The target was a MOSC domain-containing protein from Planctomycetota. Its binding site combined a loop at P40–P43, a stretch from E125 to A134 ending in a short helix, and several arginines.

Target sequence: MLLDTPENLRRTQETPGMYDTLPQQIRIGRVVGIAVRTGPGAPMKELDEVLAATDGGLEGDNPSSPRRGVTLISQPQWTKANEELGSDLPWHTRRANVLVDASSLGDLIGATIALGDVLVRVEGETRPCAVMDAAHAGLLNALKPDCRGGVHGHILAGGRIRIGTEVRRVE

Starting minibinder, 83 residues: MTEQEAEVLRRFFKLVDAARRNEEALDFMREIFQAMGLSISRDEARELVESVDENGTAKDDLEFLIVRNVDKVEAILERFERR

The two are predicted to dock like this:
């Protein structure tokens, strides 16, 4: 007696409980700034939204490779660097793409994060170099602790990023 | 970006590549930094050379700084290239 069709059996087996864990992802913060490099050496351009390309970069940005398709820094850490220096440098002095209100980003290295529907594998720290001191004396050393220089990653799944987009750790 | 800026960037990164194996090229790189107001040691210059790649944030920071100083950078590059 054939009470179930193969189609019905396959449908019950196609949805394991793995998708039930997605709503349990850890919220990190929100996107509070977006900027792109409009060309080599060009000033940063701040945006309200941007399109991210799978395995690429941000639309209008001057990306160099998929491994560094997007760069992110923490707003609280940038604020702390300014406080330590007695300066008021805008966040895009770092020439990063995305400002997040999360308290730190260094623990995300090796993880996958979501910026709304956009997925990013965080590949490593965006280490500051001596050139930062040209913007302000002492900026290099102010950015070295706690990955304050930011992190970068590979865009695994593209989409649109907006100011206010929620940032979550997926894995 | 102007034609001059693009050409000076290309020539600068050719100097950076030479500095990987050539101490005199490294010293010209340090002279360029000094002309831009940034005094760096040989060890700091070597670290910077090693951190530069086509995909690195260090390259972008250098491009921004060089473009703002093209005439000074060009003059030093011309001296290096005449050797």
């Amino acid at each position: 007696m054939l009470l179930d069709t193969p189609e019905n059996l396959r449908r019950t087996q196609e949805t394991p409980g793995m998708y039930d864990t997605l709503p349990q992802q850890i919220r990190i913060g929100r996107v509070v700034g977006i900027a792109v490099r409009t060309g080599p050496g060009a000033p940063m351009k701040e945006l309200d939204e941007v399109l991210a390309a799978t395995d690429g970069g941000l639309e209008g940005d001057n990306p160099s490779s998929p491994r560094r398709g997007v760069t992110l820094i923490s707003q609280p850490q940038w604020t702390k660097a300014n406080e330590e220096l007695g300066s008021d440098l805008p966040w895009h002095t770092r020439r990063a793409n995305v400002l997040v209100d999360a308290s730190s980003l260094g623990d995300l290295i090796g993880a996958t994060i979501a910026l709304g529907d956009v997925l990013v594998r965080v590949e490593g720290e965006t280490r500051p170099c001596a050139v930062m001191d040209a913007a302000h004396a002492g900026l290099l050393n102010a950015l070295k602790p706690d990955c304050r220089g930011g992190v970068h990653g590979h865009i695994l799944a593209g989409g649109r990023i907006r100011i206010g987009t929620e940032v979550r750790r997926v894995e | 970006m102007t034609e001059q800026e693009a050409e000076v960037l290309r020539r600068f990164f050719k100097l950076v590549d030479a500095a990987r194996r050539n101490e005199e090229a490294l010293d010209f790189m340090r002279e360029i930094f000094q002309a831009m107001g940034l005094s760096i040691s040989r060890d700091e210059a070597r670290e910077l050379v090693e951190s530069v790649d086509e995909n690195g944030t260090a390259k972008d920071d250098l491009e921004f700084l060089i473009v703002r100083n093209v005439d000074k950078v060009e003059a030093i590059l011309e001296r290096f290239e005449r050797r």

All structures and outcomes described here were computed, and no affinity was measured.

The starting binder met the target mainly through helix 4, with binder D60 and D61 forming salt bridges to target R95 and R94, respectively. Each trial made one replacement in the parent sequence, the best design up to that point, and was compared with it.

In trial 1, F33Y was predicted to destabilize the complex. Binder F33, in helix 2, had packed against target V131, and the variant could not be placed reliably. The added hydroxyl may have been hard to accommodate beside a nonpolar side chain.

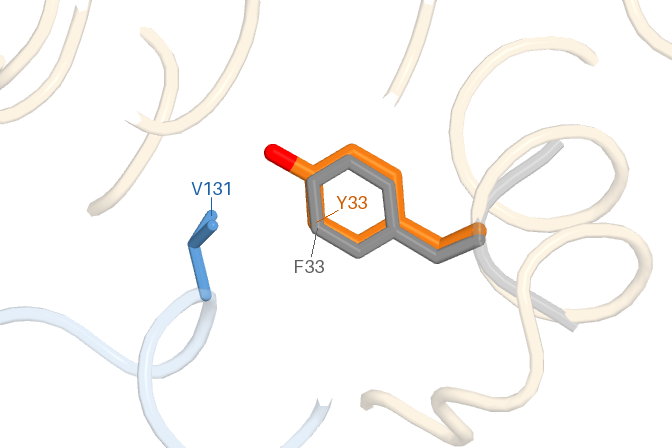
F33Y near target V131, with the old side chain gray, the new one orange and target residues blue, as in all close-ups. Throughout, dashed lines are the polar contacts of just the one model drawn; the text follows the consensus of the predictions, so the two can differ.

Trial 2 introduced V67Y, and predicted affinity was lower. Binder V67, in helix 4, had rested on target G41, whereas the tyrosine variant had no dependable binding mode. A large ring may not have fitted so near the target backbone.

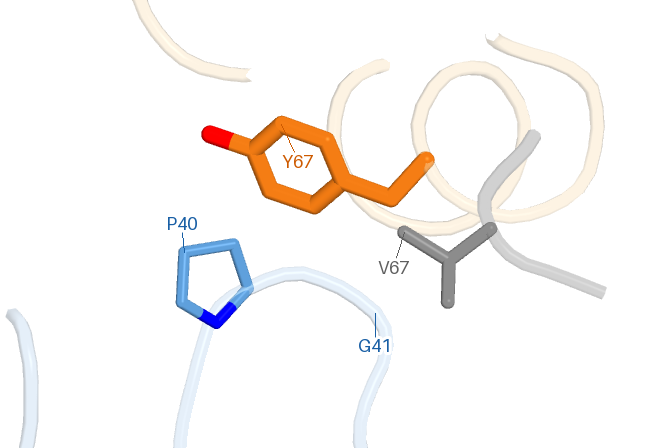
V67Y with target P40 and G41.

With M1W in trial 3, the modelled interaction got much weaker. The binder's N-terminal methionine had lain against target P40. The variant's pose was uncertain, so a poor fit of the bulky, rigid indole remained only a possible cause.

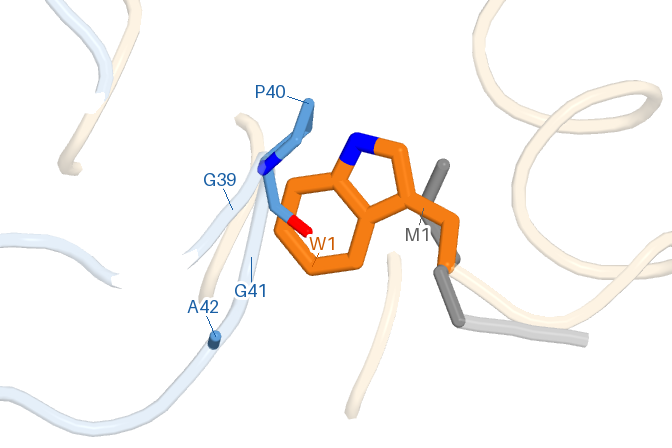
M1W, overlaid on the parent pose, with target G39, P40, G41 and A42.

In trial 4, S51Q was predicted to be beneficial. Binder S51, in helix 3, had made no persistent contact, but glutamine formed a hydrogen bond to the backbone of target P128 and packed on C129. Its extra length probably let a polar group span the gap. Binder E54 also gained a salt bridge to target R127, while binder D60 lost packing against target R95. S51Q entered the parent sequence.

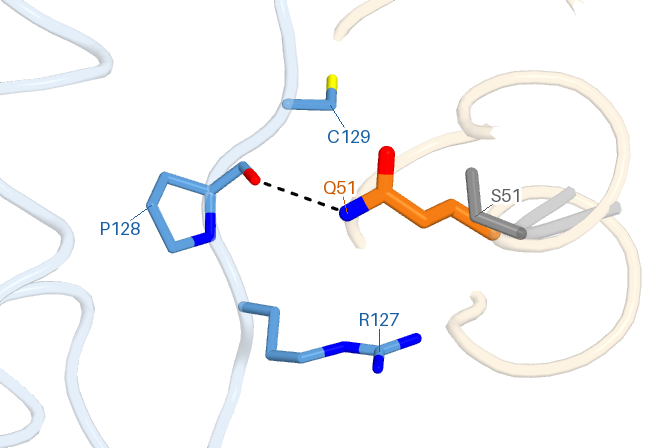
S51Q with target R127, P128 and C129.

Trial 5 tested E63V, which was predicted to be deleterious. Both side chains packed on target P40 from helix 4, and binder N55 gained a contact with target R68, so the contacts did not explain the result. Valine's low helix propensity or the loss of negative charge near a basic site may have contributed.

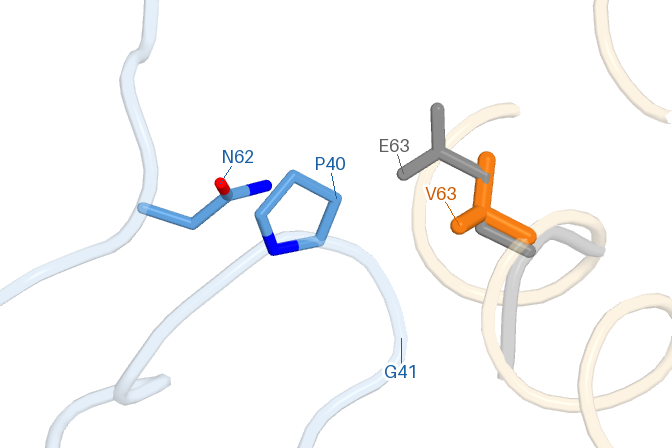
E63V with target P40, G41 and N62.

L9G, in trial 6, was predicted to destabilize the complex strongly. Neither residue at this helix 1 position made lasting contact with the target, although binder N55 again touched target R68. The effect was probably indirect, since glycine makes helices more flexible and removes the packing that leucine can supply within a fold.

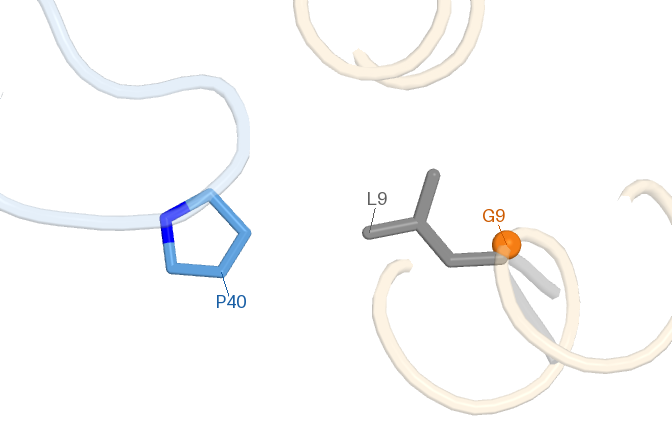
L9G with target P40.

In trial 7, D61E gave higher predicted affinity. Like aspartate, the glutamate in helix 4 formed a salt bridge with target R94 and packed on V131 and M132. Binder N55 contacted target R68, but it had also done so in the previous two variants, so the contacts offered no clear explanation. The extra methylene may have eased the salt-bridge geometry or suited the helix better. D61E was carried forward.

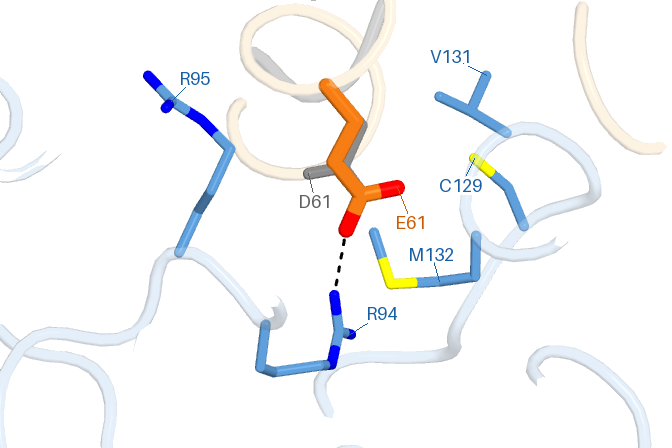
D61E with target R94, R95, C129, V131 and M132.

The L65R replacement of trial 8 made the modelled interaction weaker. Binder L65, in helix 4, had covered target V131 and A134, whereas arginine touched A134 and A135 and left V131. A salt bridge that the parent made between binder E47 and target R127 also disappeared. A charged side chain was probably a poor substitute on this hydrophobic patch.

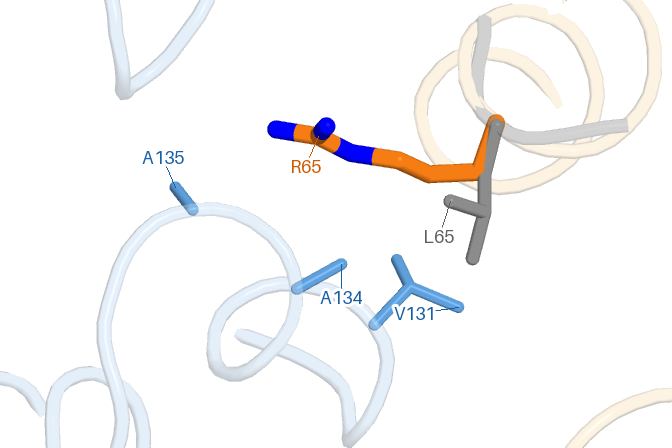
L65R with target V131, A134 and A135.

In trial 9, L38A lowered predicted affinity. Alanine at this binder loop position still touched target D133 and A134, and binder F64 gained contact with target P43. However, binder E47 and E54 lost their salt bridges to target R127, and binder Q51 lost its hydrogen bond to target P128. Leucine's bulk may have helped to seat helix 3, which carried all three.

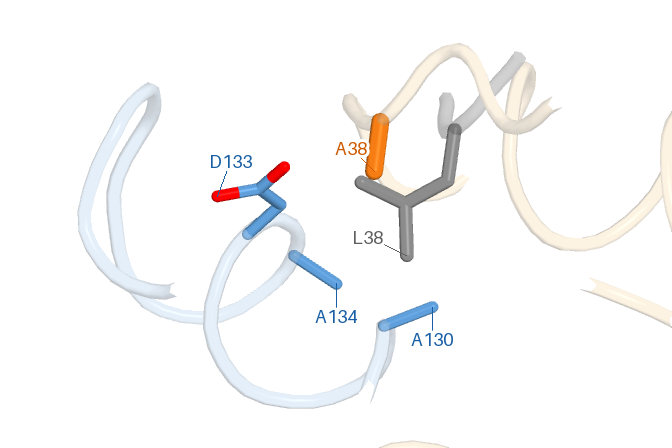
L38A with target A130, D133 and A134.

Trial 10 examined M1I, and the replacement was predicted to be deleterious. Isoleucine packed on target P40 as methionine had, leaving the difference unexplained by contacts. Together with M1W, this suggested that a flexible, unbranched side chain fitted best at the binder's terminus.

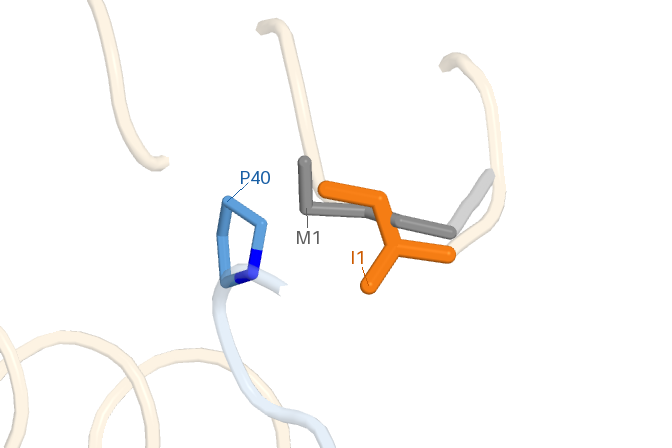
M1I with target P40.

In trial 11, N55D was predicted to stabilize the complex. Binder N55, in the loop before helix 4, had only packed against target R68. Aspartate kept that contact, added a backbone hydrogen bond to the same arginine, and both packed on and hydrogen-bonded to target H152. Binder D60 also gained a salt bridge with target R37. The carboxylate, a good hydrogen-bond acceptor, probably suited these basic surroundings. N55D joined the parent sequence.

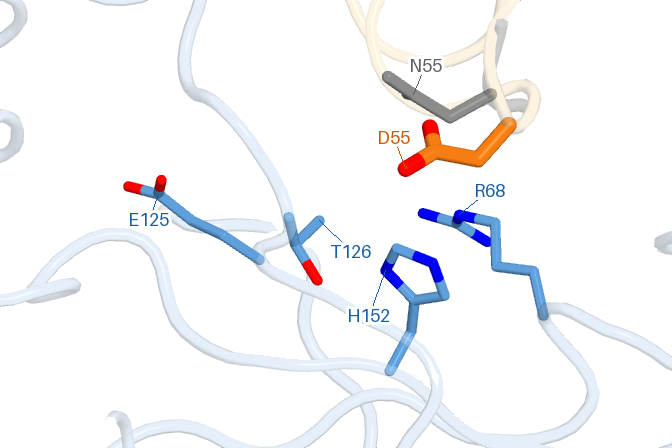
N55D with target R68, E125, T126 and H152.

With E54L in trial 12, predicted affinity was lower. Binder E54, in helix 3, had formed a salt bridge with target R127, while leucine merely grazed target R68. Binder D55 and T57 lost their hydrogen bonds to that R68, and D55 no longer packed on target H152. The glutamate thus appeared to support the neighboring polar network as well as its own ion pair.

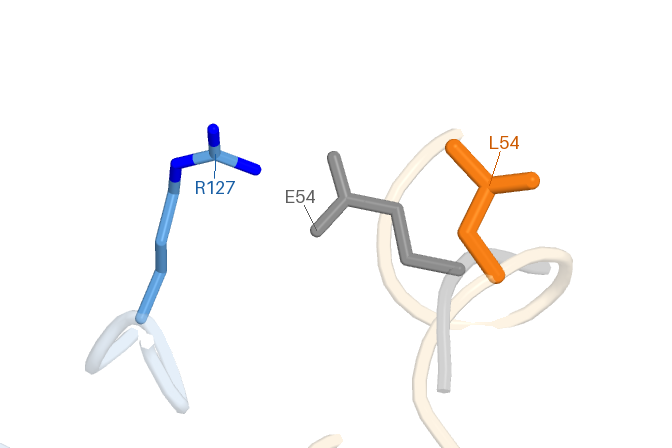
E54L with target R127.

Trial 13 made the replacement E61Y, which was predicted to destabilize the complex. Tyrosine kept the packing on target V131 and M132 and reached R95, but gave up the R94 salt bridge and a contact with C129. Binder L38 gained contact with target V131, while the binder-to-target pairs D60–R37, L62–V131 and F64–A42 were lost. The ring probably shifted helix 4, besides removing the charge that aspartate and glutamate had both supplied.

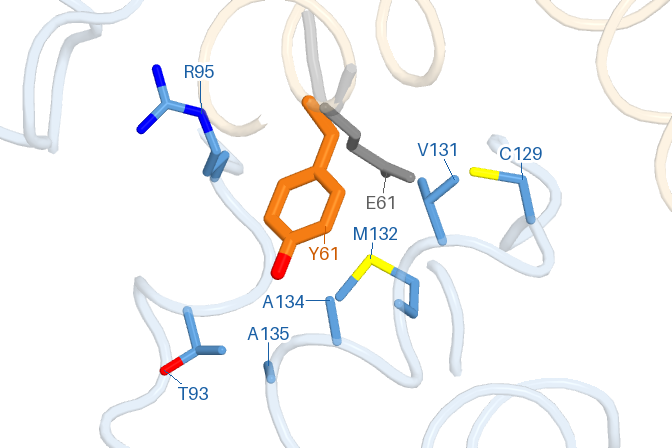
E61Y with target T93, R95, C129, V131, M132, A134 and A135.

E47D, in trial 14, was predicted to be neutral. Binder E47, in helix 3, had paired with target R127, and the shorter aspartate made no sustained contact. That salt bridge appeared dispensable, perhaps because binder E54 engaged the same arginine. The parent sequence was left unchanged.

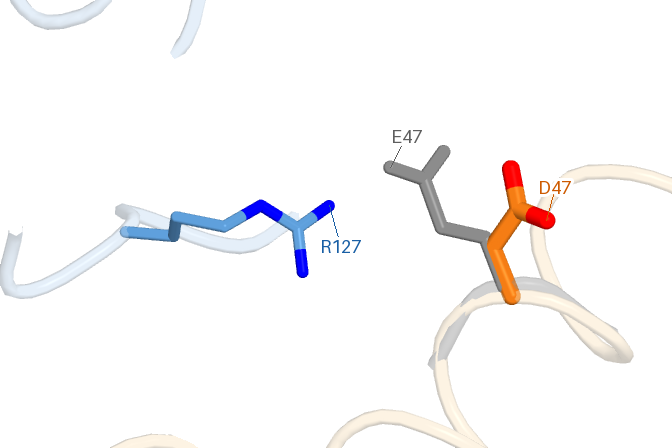
E47D with target R127.

In trial 15, R68L in the binder weakened the modelled interaction. This helix 4 arginine had donated a hydrogen bond to the backbone of target G41. Leucine, which has no side-chain donor, did not engage the target, and new packing of binder F64 on target P43 apparently did not compensate.

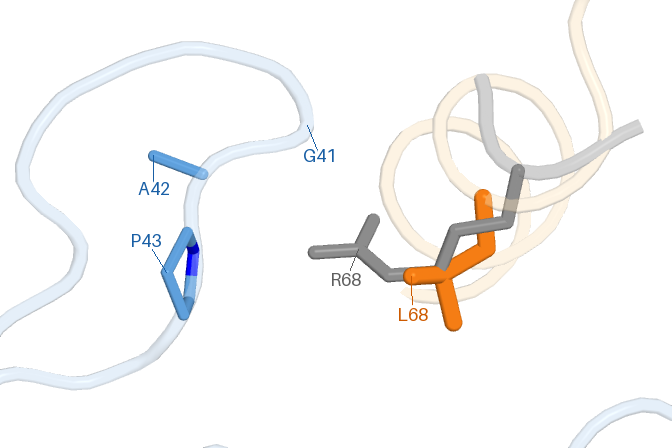
Binder R68L with target G41, A42 and P43.

For L38K in trial 16, predicted affinity was much lower. Lysine formed a salt bridge with target D133 but lost leucine's packing on A134. Binder D55 added a backbone hydrogen bond to target S64, and binder F64 touched target P43. These gains did not reflect the outcome, and the cost of placing a charge where a nonpolar side chain had packed may have outweighed them.

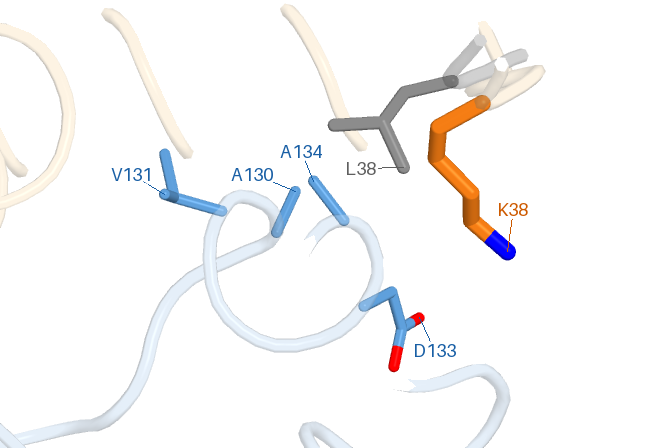
L38K with target A130, V131, D133 and A134.

Trial 17 introduced L38I, which left predicted affinity about the same. Isoleucine preserved the contacts with target D133 and A134, and binder F64 again reached target P43. Alongside the alanine and lysine variants, this suggested that the position needed aliphatic bulk more than an exact shape. The parent sequence kept leucine.

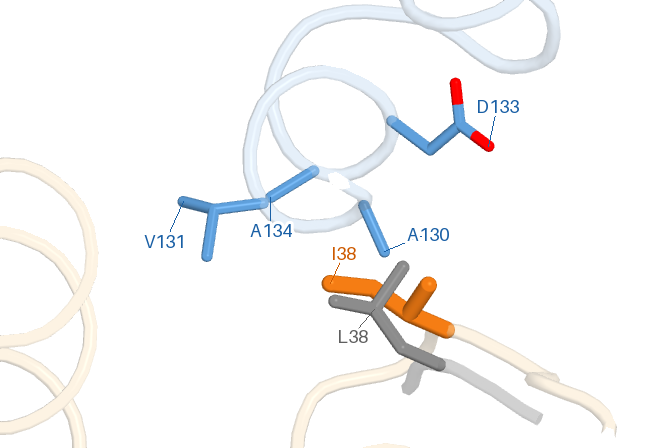
L38I with target A130, V131, D133 and A134.

In trial 18, binder R68E was predicted to be deleterious. Glutamate lost the hydrogen bond to the target G41 backbone and found no regular partner, although binder F64 gained packing on target G41 and P43. As with leucine, the missing donor was the likely cause, and added negative charge was no substitute despite the site's many arginines.

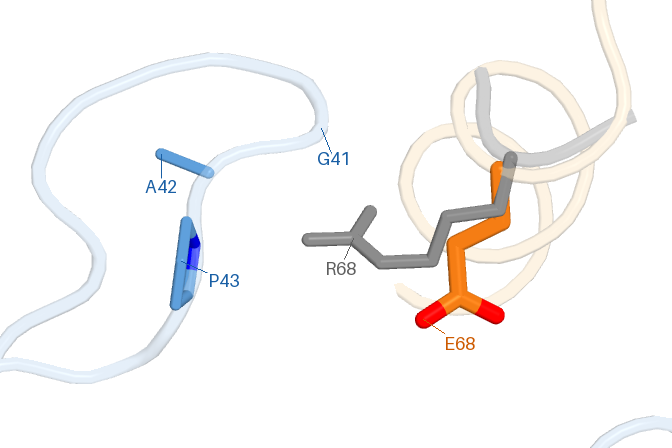
Binder R68E with target G41, A42 and P43.

The best design overall combined S51Q, D61E and N55D. Its interface was modelled with confidence, and its predicted interaction was much stronger than that of the starting binder.

Final sequence: MTEQEAEVLRRFFKLVDAARRNEEALDFMREIFQAMGLSISRDEARELVEQVDEDGTAKDELEFLIVRNVDKVEAILERFERR

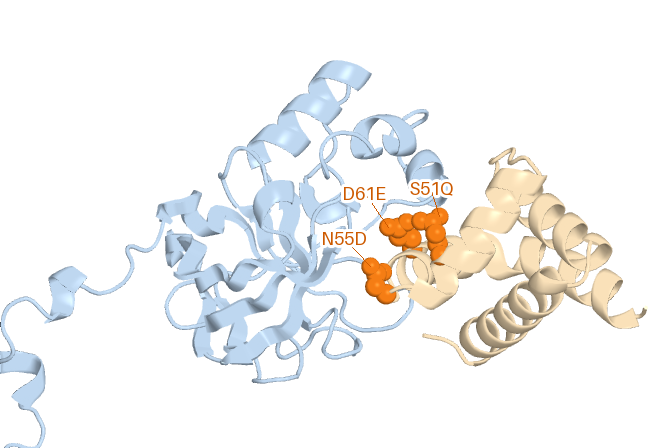
The final complex, with the target pale blue, the binder pale orange and the side chains that differ from the start as orange spheres.

The predictions favored a binder with acidic side chains placed against the target's basic residues: glutamate at 61 for target R94, glutamate at 54 for target R127, and aspartate at 55 for target R68 and H152. Binder D60, which was not varied, paired with target R37 and R95, while the salt bridge from binder E47 appeared optional. Exposed target backbone was best met by long hydrogen-bond donors, with binder Q51 reaching P128 and binder R68 reaching G41.

Around target V131 and A134, the predictions favored nonpolar packing from binder F33, L65 and leucine or isoleucine at 38. Against target P40 and G41, they favored keeping binder M1, E63 and V67. They disfavored large aromatic replacements at binder positions 1, 61 and 67, a hydroxyl at 33, positive charge at 38 or 65, alanine at 38, and glycine in place of L9, even though that residue had no steady contact with the target.